The target is thymidylate kinase from Acidobacteriota.

Target sequence: MPFITFEGVEGSGKSTQVKLAAARLRARRRPVLATREPGGTRIGRILRGLLLTKGRRELDSVTEWLLFEADRRQHVLEVIRPALAAGLFVLCDRFSDATEAYQQVGRRLDRSLVGKVDALARDGIVPDLTLLYDLDPREGLARARRRGRGTVGRFEKTEIRFHEDVRRAYLRIAKRDRARVRVFDASQPAALLFRETWSALSERFGV

Starting minibinder: DNEEFFKILIELLAKIKDPEVRKAYYKFKKEFRKASGDEREEVLDEMIEFYQEQLELVDDDDFIIIIV

Structure prediction before any mutation:
Amino acid sequence: MPFITFEGVEGSGKSTQVKLAAARLRARRRPVLATREPGGTRIGRILRGLLLTKGRRELDSVTEWLLFEADRRQHVLEVIRPALAAGLFVLCDRFSDATEAYQQVGRRLDRSLVGKVDALARDGIVPDLTLLYDLDPREGLARARRRGRGTVGRFEKTEIRFHEDVRRAYLRIAKRDRARVRVFDASQPAALLFRETWSALSERFGV
Amino acid sequence: DNEEFFKILIELLAKIKDPEVRKAYYKFKKEFRKASGDEREEVLDEMIEFYQEQLELVDDDDFIIIIV
């Protein structure tokens, strides 16, 4: 059954698109599971708390990366693989491409090591389709701040540059794997973005 | 179809505990019931935009969708 991942910088609207896509699959009577990383399992929720706690970014980059990979391994074995085997569509908010964009490129971790450890974490699971919601990181960060989730009232230049590197990494992934990755302009209104999202799902999977 | 999708979007909105969302919930139900054809698509578009705005106002961690 299809394994579909949703990717993009913070504020891109990807989680909204996950929920809308799941809703439409339900409306079409298709069994579907919507999930996310980190935090798709009980242990994963604990790891998510450690990884995403604001103002407590004292984690070494390798430690951070290994915790994301541990979350992924448990998620694949406990949730993703069983759901796919049971005949469900699986919609996942972030997966291995996020680790490549944020940790490998953004945190400048070794490509060979990240690739090997992530292969272990994925346990042979590869997305059939990845939906990349591309957005200027400045706009994404501004959207996050309006929700009151930002830690500082203004953006640091290093924070913006980090997210620019992440965006560029996502776009390189998309160019490298055009068959798997579809790119969308996330600056569009949510309804238009969803029509494009659904069109991609319908074309690929006959829903 | 659009009717089934509408019902599920209404369920998603109903899970958001906010008085303004509750007002919109009743507004959308009334509009969709009165609408036909292309008008229903317009109501769905409005619901999608409203839903995006509400998700920007709440923590994403509050919305885990498990659908069978």
């Amino acid at each position: 059954m299809p394994f579909i991942t949703f990717e993009g910088v913070e504020g891109s609207g990807k989680s909204t698109q996950v929920k809308l896509a799941a809703a439409r699959l339900r409306a079409r009577r298709r069994p579907v599971l919507a999930t996310r990383e980190p935090g798709g399992t009980r242990i994963g929720r604990i790891l998510r708390g450690l990884l995403l706690t604001k103002g407590r970014r004292e984690l070494d980059s390798v430690t951070e990366w290994l915790l994301f990979e541990a979350d992924r391994r448990q998620h694949v074995l406990e949730v993703i693989r069983p759901a796919l085997a049971a005949g469900l569509f699986v919609l996942c908010d972030r997966f291995s491409d996020a680790t490549e964009a944020y940790q490998q490129v953004g945190r400048r971790l070794d490509r060979s090591l990240v690739g090997k450890v992530d292969a272990l974490a994925r346990d042979g699971i590869v997305p059939d389709l990845t939906l990349l919601y591309d957005l200027d990181p400045r706009e994404g960060l501004a959207r996050a701040r309006r929700r009151g989730r930002g830690t500082v009232g203004r953006f640091e230049k290093t924070e913006i540059r980090f997210h620019e590197d992440v965006r560029r990494a996502y776009l390189r992934i998309a160019k490298r794997d055009r068959a798997r990755v579809r790119v969308f302009d996330a600056s569009q209104p949510a309804a238009l973005l969803f029509r494009e999202t659904w069109s991609a799902l319908s074309e690929r999977f006959g829903v | 179809d659009n009717e089934e999708f509408f019902k599920i979007l209404i369920e998603l909105l109903a899970k958001i505990k906010d008085p303004e969302v509750r007002k919109a919930y009743y507004k959308f139900k009334k509009e969709f019931r009165k609408a036909s054809g292309d008008e229903r698509e317009e109501v769905l578009d409005e619901m999608i935009e409203f839903y995006q705005e509400q998700l920007e106002l709440v923590d994403d961690d509050d919305f885990i969708i498990i659908i069978v």

Every structure and binding outcome here is a computed prediction, and none comes from an experiment.

## Binder positions 5, 49 and 56

We begin with isoleucine in place of Phe5 and aspartate in place of both Glu49 and Glu56. Computed binding falls far below that of the parent sequence, meaning our best design so far.

In the parent, Phe5 rests on the target's Ala23, Arg24 and Phe194. Glu49 hydrogen-bonds to the target backbone at Ala190 and Ala191, and Glu56 lies against target Arg147. The mutant has no reliable pose. Smaller side chains may fall short of these partners, but we cannot single one out.

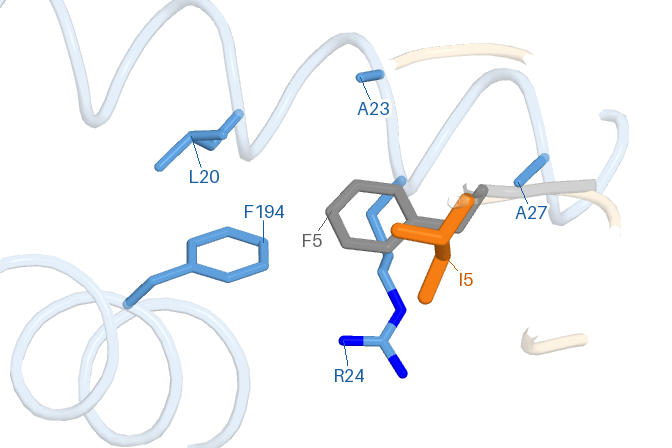
Isoleucine (orange) in place of Phe5 (gray), overlaid on the parent pose near target Ala23, Arg24 and Phe194 (blue). Only one of the repeated predictions is pictured each time, with dashes for its possible hydrogen bonds; the text follows the consensus of the predictions, so the two can differ.

## Binder position 49

Now take tryptophan in place of Glu49, alone. The swap is computed to be strongly unfavorable.

No convincing complex forms. Glutamate offers oxygens that accept hydrogen bonds from the target backbone just after Pro189. A bulky indole cannot do that job and probably crowds the site.

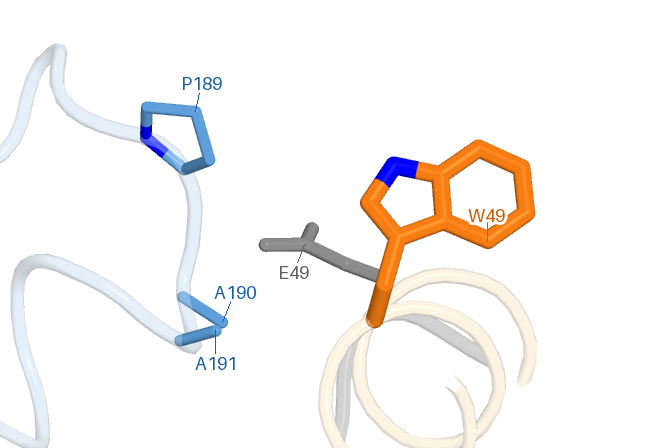
Tryptophan in place of Glu49, beside target Pro189, Ala190 and Ala191.

## Binder positions 45, 64 and 66

This mutant has leucine in place of Asp45, aspartate in place of Ile64 and valine in place of Ile66. It underperforms badly in silico.

The parent's Asp45 sits on target Ala191 and forms a salt bridge with Arg195, while the two loop isoleucines make little contact. Leucine cannot pair with a charge, which could explain why the pose becomes uncertain, though the loop swaps may contribute.

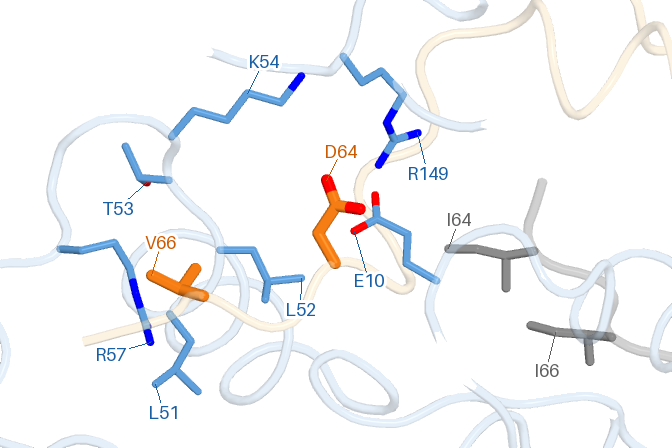
Aspartate in place of Ile64 and valine in place of Ile66, overlaid on the parent pose with target Leu51, Leu52 and Arg57.

## Binder positions 45 and 51

With glutamate in place of Asp45 and serine in place of Tyr51, computed binding goes sharply down.

The model cannot place this binder with confidence. Glutamate keeps the charge facing target Arg195 but lengthens the reach, and serine removes the ring lying on target Lys19 and Leu20. Either could be costly.

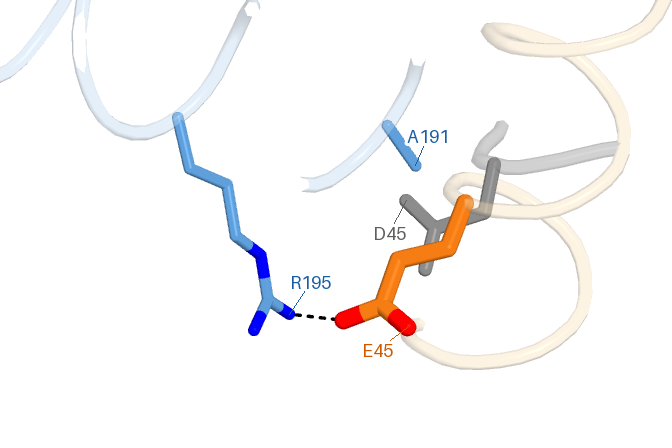
Glutamate in place of Asp45, near target Ala191 and Arg195.

## Binder positions 5, 45 and 58

Next come tyrosine in place of Phe5, asparagine in place of Asp45 and leucine in place of Val58. The mutant scores far below the parent sequence.

There is no dependable pose to inspect. Tyrosine brings a hydroxyl into the packing near target Phe194, and asparagine gives up the charge that pairs with target Arg195. Both seem likelier causes than the swap at Val58, which only grazes the target.

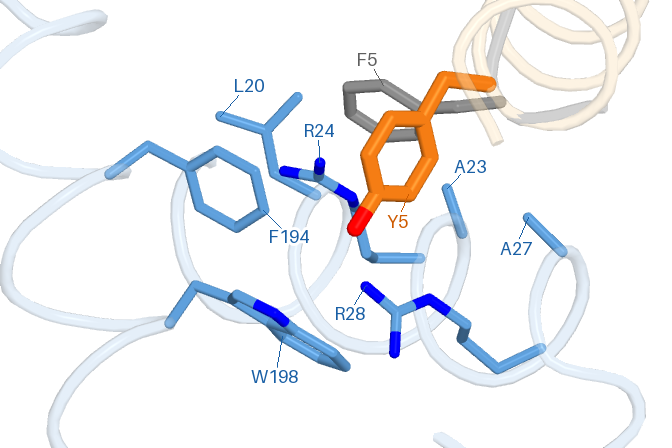
Tyrosine in place of Phe5, overlaid on the parent pose near target Ala23, Arg24 and Phe194.

## Binder position 67

Consider valine in place of Ile67. Computed binding is essentially unchanged, and we keep the parent.

Both side chains merely brush target Val32 and Leu88, so one carbon fewer plausibly matters little. Binder Asp61 gains a backbone hydrogen bond with target Arg36, to no evident benefit.

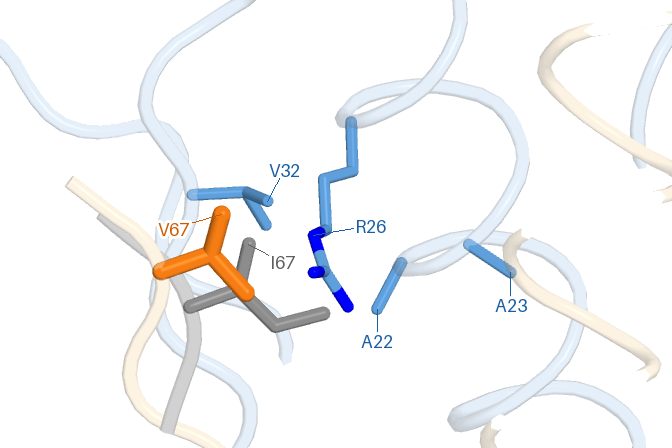
Valine in place of Ile67, with target Arg26 and Val32.

## Binder positions 9, 56 and 57

Here we have alanine in place of Leu9, aspartate in place of Glu56 and glutamate in place of Leu57. The combination is computed to be highly unfavorable.

The binder loses its defined position. The parent's two leucines hardly reach the target, but they may support the binder's own helices. Shortening Glu56 beside target Arg147 is another possible cause.

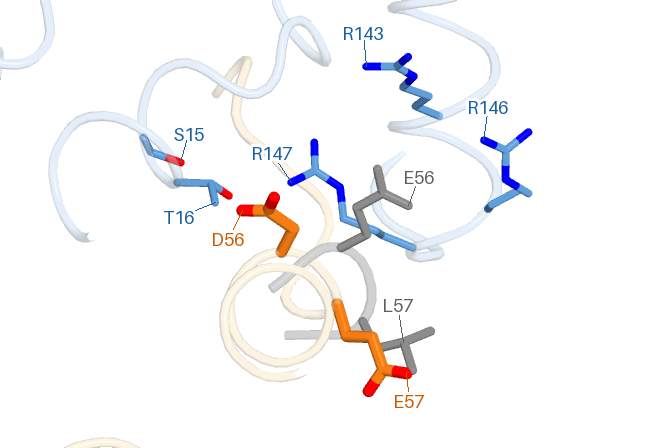
Aspartate in place of Glu56 and glutamate in place of Leu57, overlaid on the parent pose near target Arg143, Arg146 and Arg147.

## Binder position 59

Now try glycine in place of Asp59. Computed binding goes up, and this mutant becomes the parent sequence.

The aspartate only skims target Arg149, and the glycine only skims Arg147. The larger change is nearby, where binder Glu56 leaves target Arg147 and forms a salt bridge with Arg146. Binder Tyr51 also loses its packing on target Leu20. A more flexible loop may let the end of the third helix settle against the arginines.

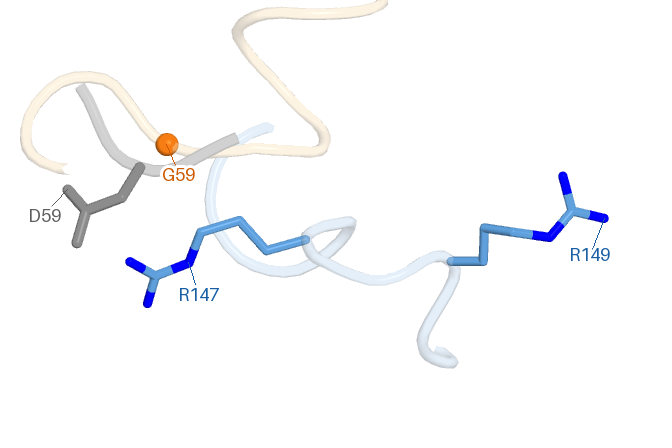
Glycine in place of Asp59, near target Arg147 and Arg149.

## Binder position 56

With glutamine in place of Glu56, the mutant scores far below its parent.

Glu56 lies on target Arg143 and pairs with Arg146. Glutamine has nearly the same shape but no charge, and it yields no trustworthy pose. Because this swap stands alone, it is good evidence that charge helps here.

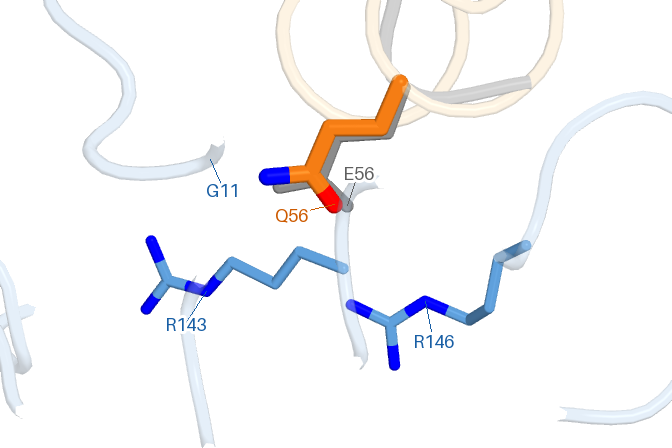
Glutamine in place of Glu56, overlaid on the parent pose beside target Arg143 and Arg146.

## Binder positions 4, 55 and 56

This mutant carries serine in place of Glu4, glutamine in place of Leu55 and methionine in place of Glu56. It underperforms the parent in silico.

Ser4 still rests on target Ala27, but Gln55 has only a light touch on target Thr16, where leucine packs. Met56 keeps the contact with target Arg143 and gains a backbone hydrogen bond with Arg147, while losing the salt bridge. So a pose can survive without that charge, although its loss probably contributes to the decline.

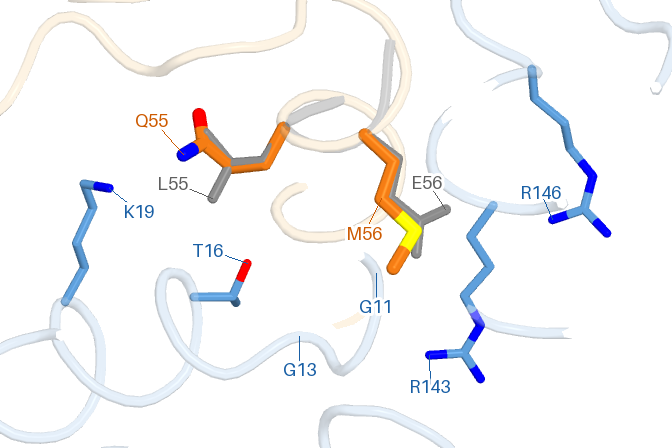
Glutamine in place of Leu55 and methionine in place of Glu56, with target Thr16, Lys19, Arg143 and Arg146.

## Binder positions 1 and 8

Take glutamate in place of Asp1 and aspartate in place of Ile8. Computed binding drops steeply.

Asp1 is peripheral, whereas Ile8 covers target Ala23, Arg26 and Ala27. The mutant has no well-defined pose. Aspartate may be too short to cover that patch, leaving a charge against the alanines.

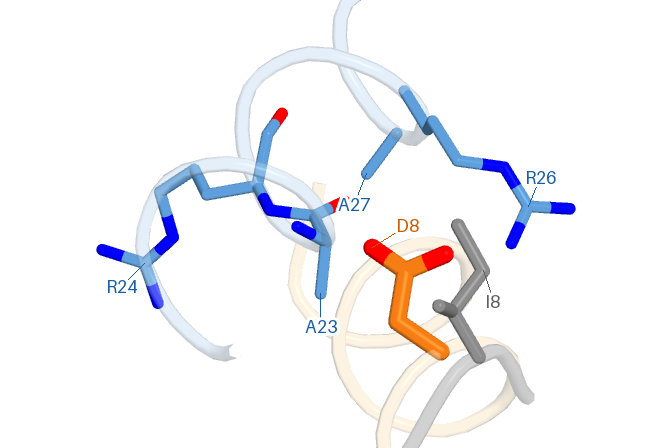
Aspartate in place of Ile8, overlaid on the parent pose at target Ala23, Arg26 and Ala27.

## Binder positions 49 and 67

Now we put asparagine in place of Glu49 and glycine in place of Ile67. The pair is computed to be favorable, and we carry both forward.

The pose shifts. Asn49 gives up glutamate's packing on target Pro189 and Ala190 but keeps the backbone hydrogen bonds to Ala190 and Ala191, so a neutral amide can apparently serve. Gly67 makes no steady contact, and isoleucine made very little. These contacts do not reveal which swap brings the gain.

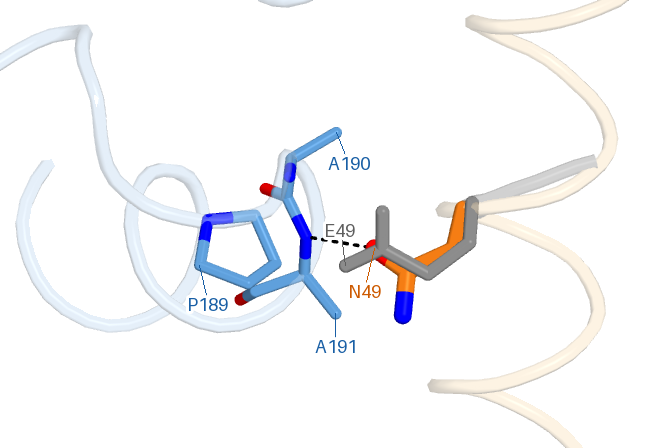
Asparagine in place of Glu49, beside target Pro189, Ala190 and Ala191.

## Binder positions 55 and 57

With glutamate in place of Leu55 and isoleucine in place of Leu57, the mutant scores about level with the parent sequence, which stays.

In a shifted pose, Glu55 trades packing on target Thr16 for a hydrogen bond to it and a salt bridge with Lys19. Binder Glu56 gains a bridge to target Arg143. However, Ile57 loses leucine's packing on target Arg146 and the backbone bond to Gly148, and binder Asp62 approaches the like-charged target Asp93. Gains and losses may cancel.

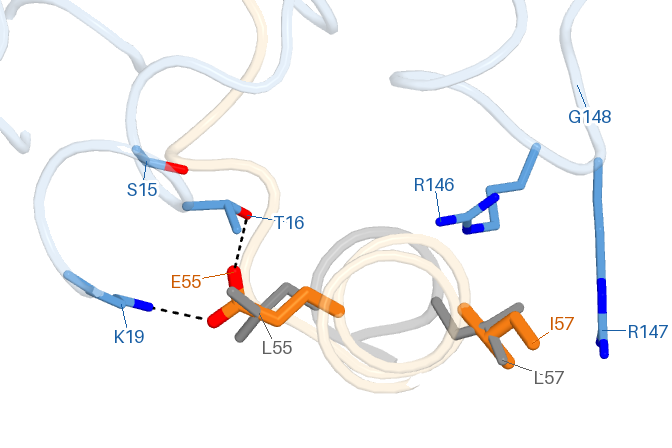
Glutamate in place of Leu55 and isoleucine in place of Leu57, with target Thr16, Lys19, Arg146 and Gly148.

## Binder position 41

Next is tryptophan in place of Glu41. Computed binding goes down by a wide margin.

Glu41 scarcely meets target Arg195, so its contacts do not explain why the pose becomes unreliable. The ring may be too bulky, or the lost charge may act at a distance.

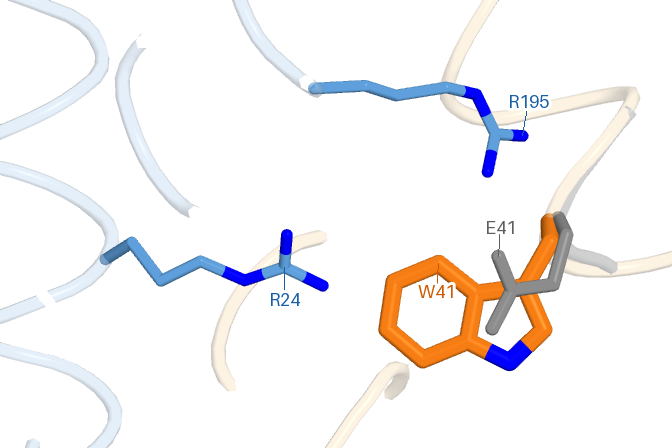
Tryptophan in place of Glu41, overlaid on the parent pose near target Arg24 and Arg195.

## Binder positions 8, 55 and 58

Here are glutamate in place of Ile8, glutamate in place of Leu55 and histidine in place of Val58. This mutant outperforms the parent in silico and replaces it.

Glu8 keeps isoleucine's packing on target Ala23, Arg26 and Ala27 and adds a salt bridge with Arg26. Its extra carbon may provide the reach that aspartate lacks. Glu55 exchanges packing on target Thr16 for a bridge to Lys19, while His58 just brushes target Arg147.

Elsewhere, binder Leu12 meets target Lys19, binder Glu56 pairs with target Arg143, and the backbone of binder Gly59 bonds to target Arg147. The added salt bridges plausibly help, but the credit belongs to the set.

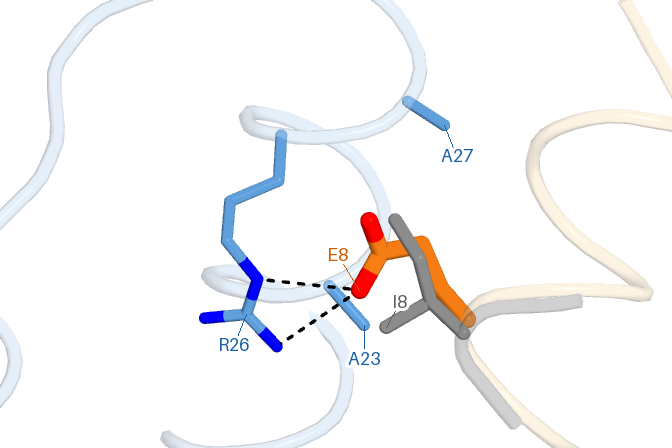
Glutamate in place of Ile8, against target Ala23, Arg26 and Ala27.

## Binder positions 8, 49 and 67

Consider glutamine in place of Glu8 and valine in place of both Asn49 and Gly67. The mutant scores below the parent sequence.

Gln8 keeps the packing but loses the salt bridge with target Arg26. Val49 has no polar side chain for the target backbone at Ala190 and Ala191, and Val67 finds no lasting partner. The pose shifts, and binder Gly59 loses its bond to target Arg147. The lost polar contacts are the likely cost.

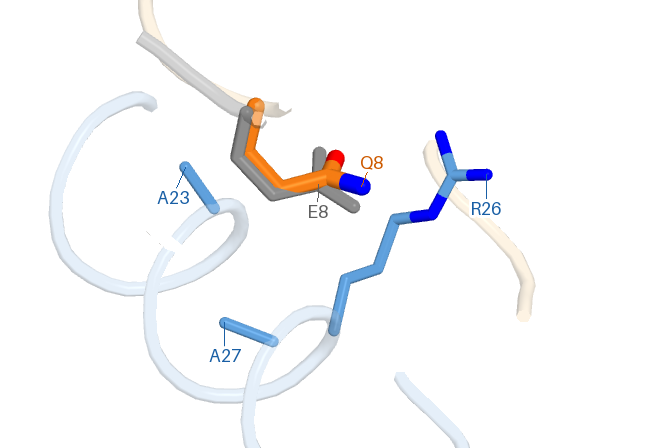
Glutamine in place of Glu8, against target Ala23, Arg26 and Ala27.

## What this target wants

The best design carries Glu8, Asn49, Glu55, His58, Gly59 and Gly67. Its computed binding is far above that of the starting design, with a confidently predicted interface.

Final sequence: DNEEFFKELIELLAKIKDPEVRKAYYKFKKEFRKASGDEREEVLDEMINFYQEQEELHGDDDFIIIGV

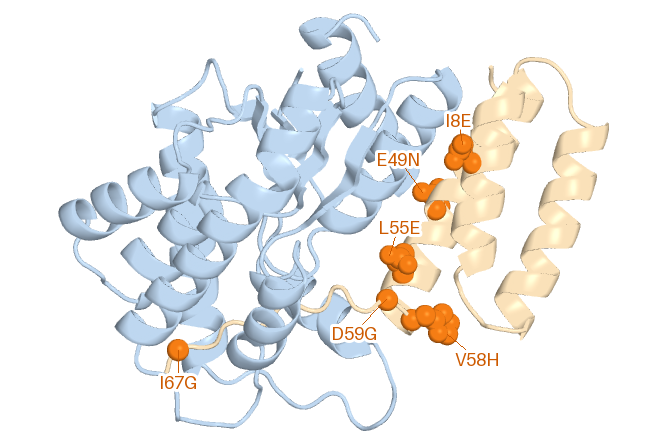
The final complex, with the target pale blue, the binder pale orange and side chains that differ from the start as orange spheres.

The predictions favor acidic side chains facing the target's positive charges. Binder Glu8 pairs with target Arg26, Asp45 with Arg195, Glu55 with Lys19, and Glu56 with Arg143 and Arg146. At the edges, binder Asp1 and Asp61 pair with target Arg28 and Arg147. Of these, only Glu56 is tested by a lone swap.

Between the charges, the modelled interface relies on packing. Binder Phe5 lies on target Ala23, Arg24 and Phe194, Ile48 on Leu20, Ala190 and Ala191, and Tyr51 and Gln52 around Thr16. Binder position 49 appears to suit a modest polar side chain that bonds to the backbone of target Ala190 and Ala191, and glycine is favored over aspartate at binder position 59.

The predictions argue against tryptophan at binder positions 41 and 49 and against neutralizing Glu56. Less directly, they discourage replacing Phe5 or Asp45, or using aspartate at 8, 49 or 56, where side-chain reach may matter along with charge.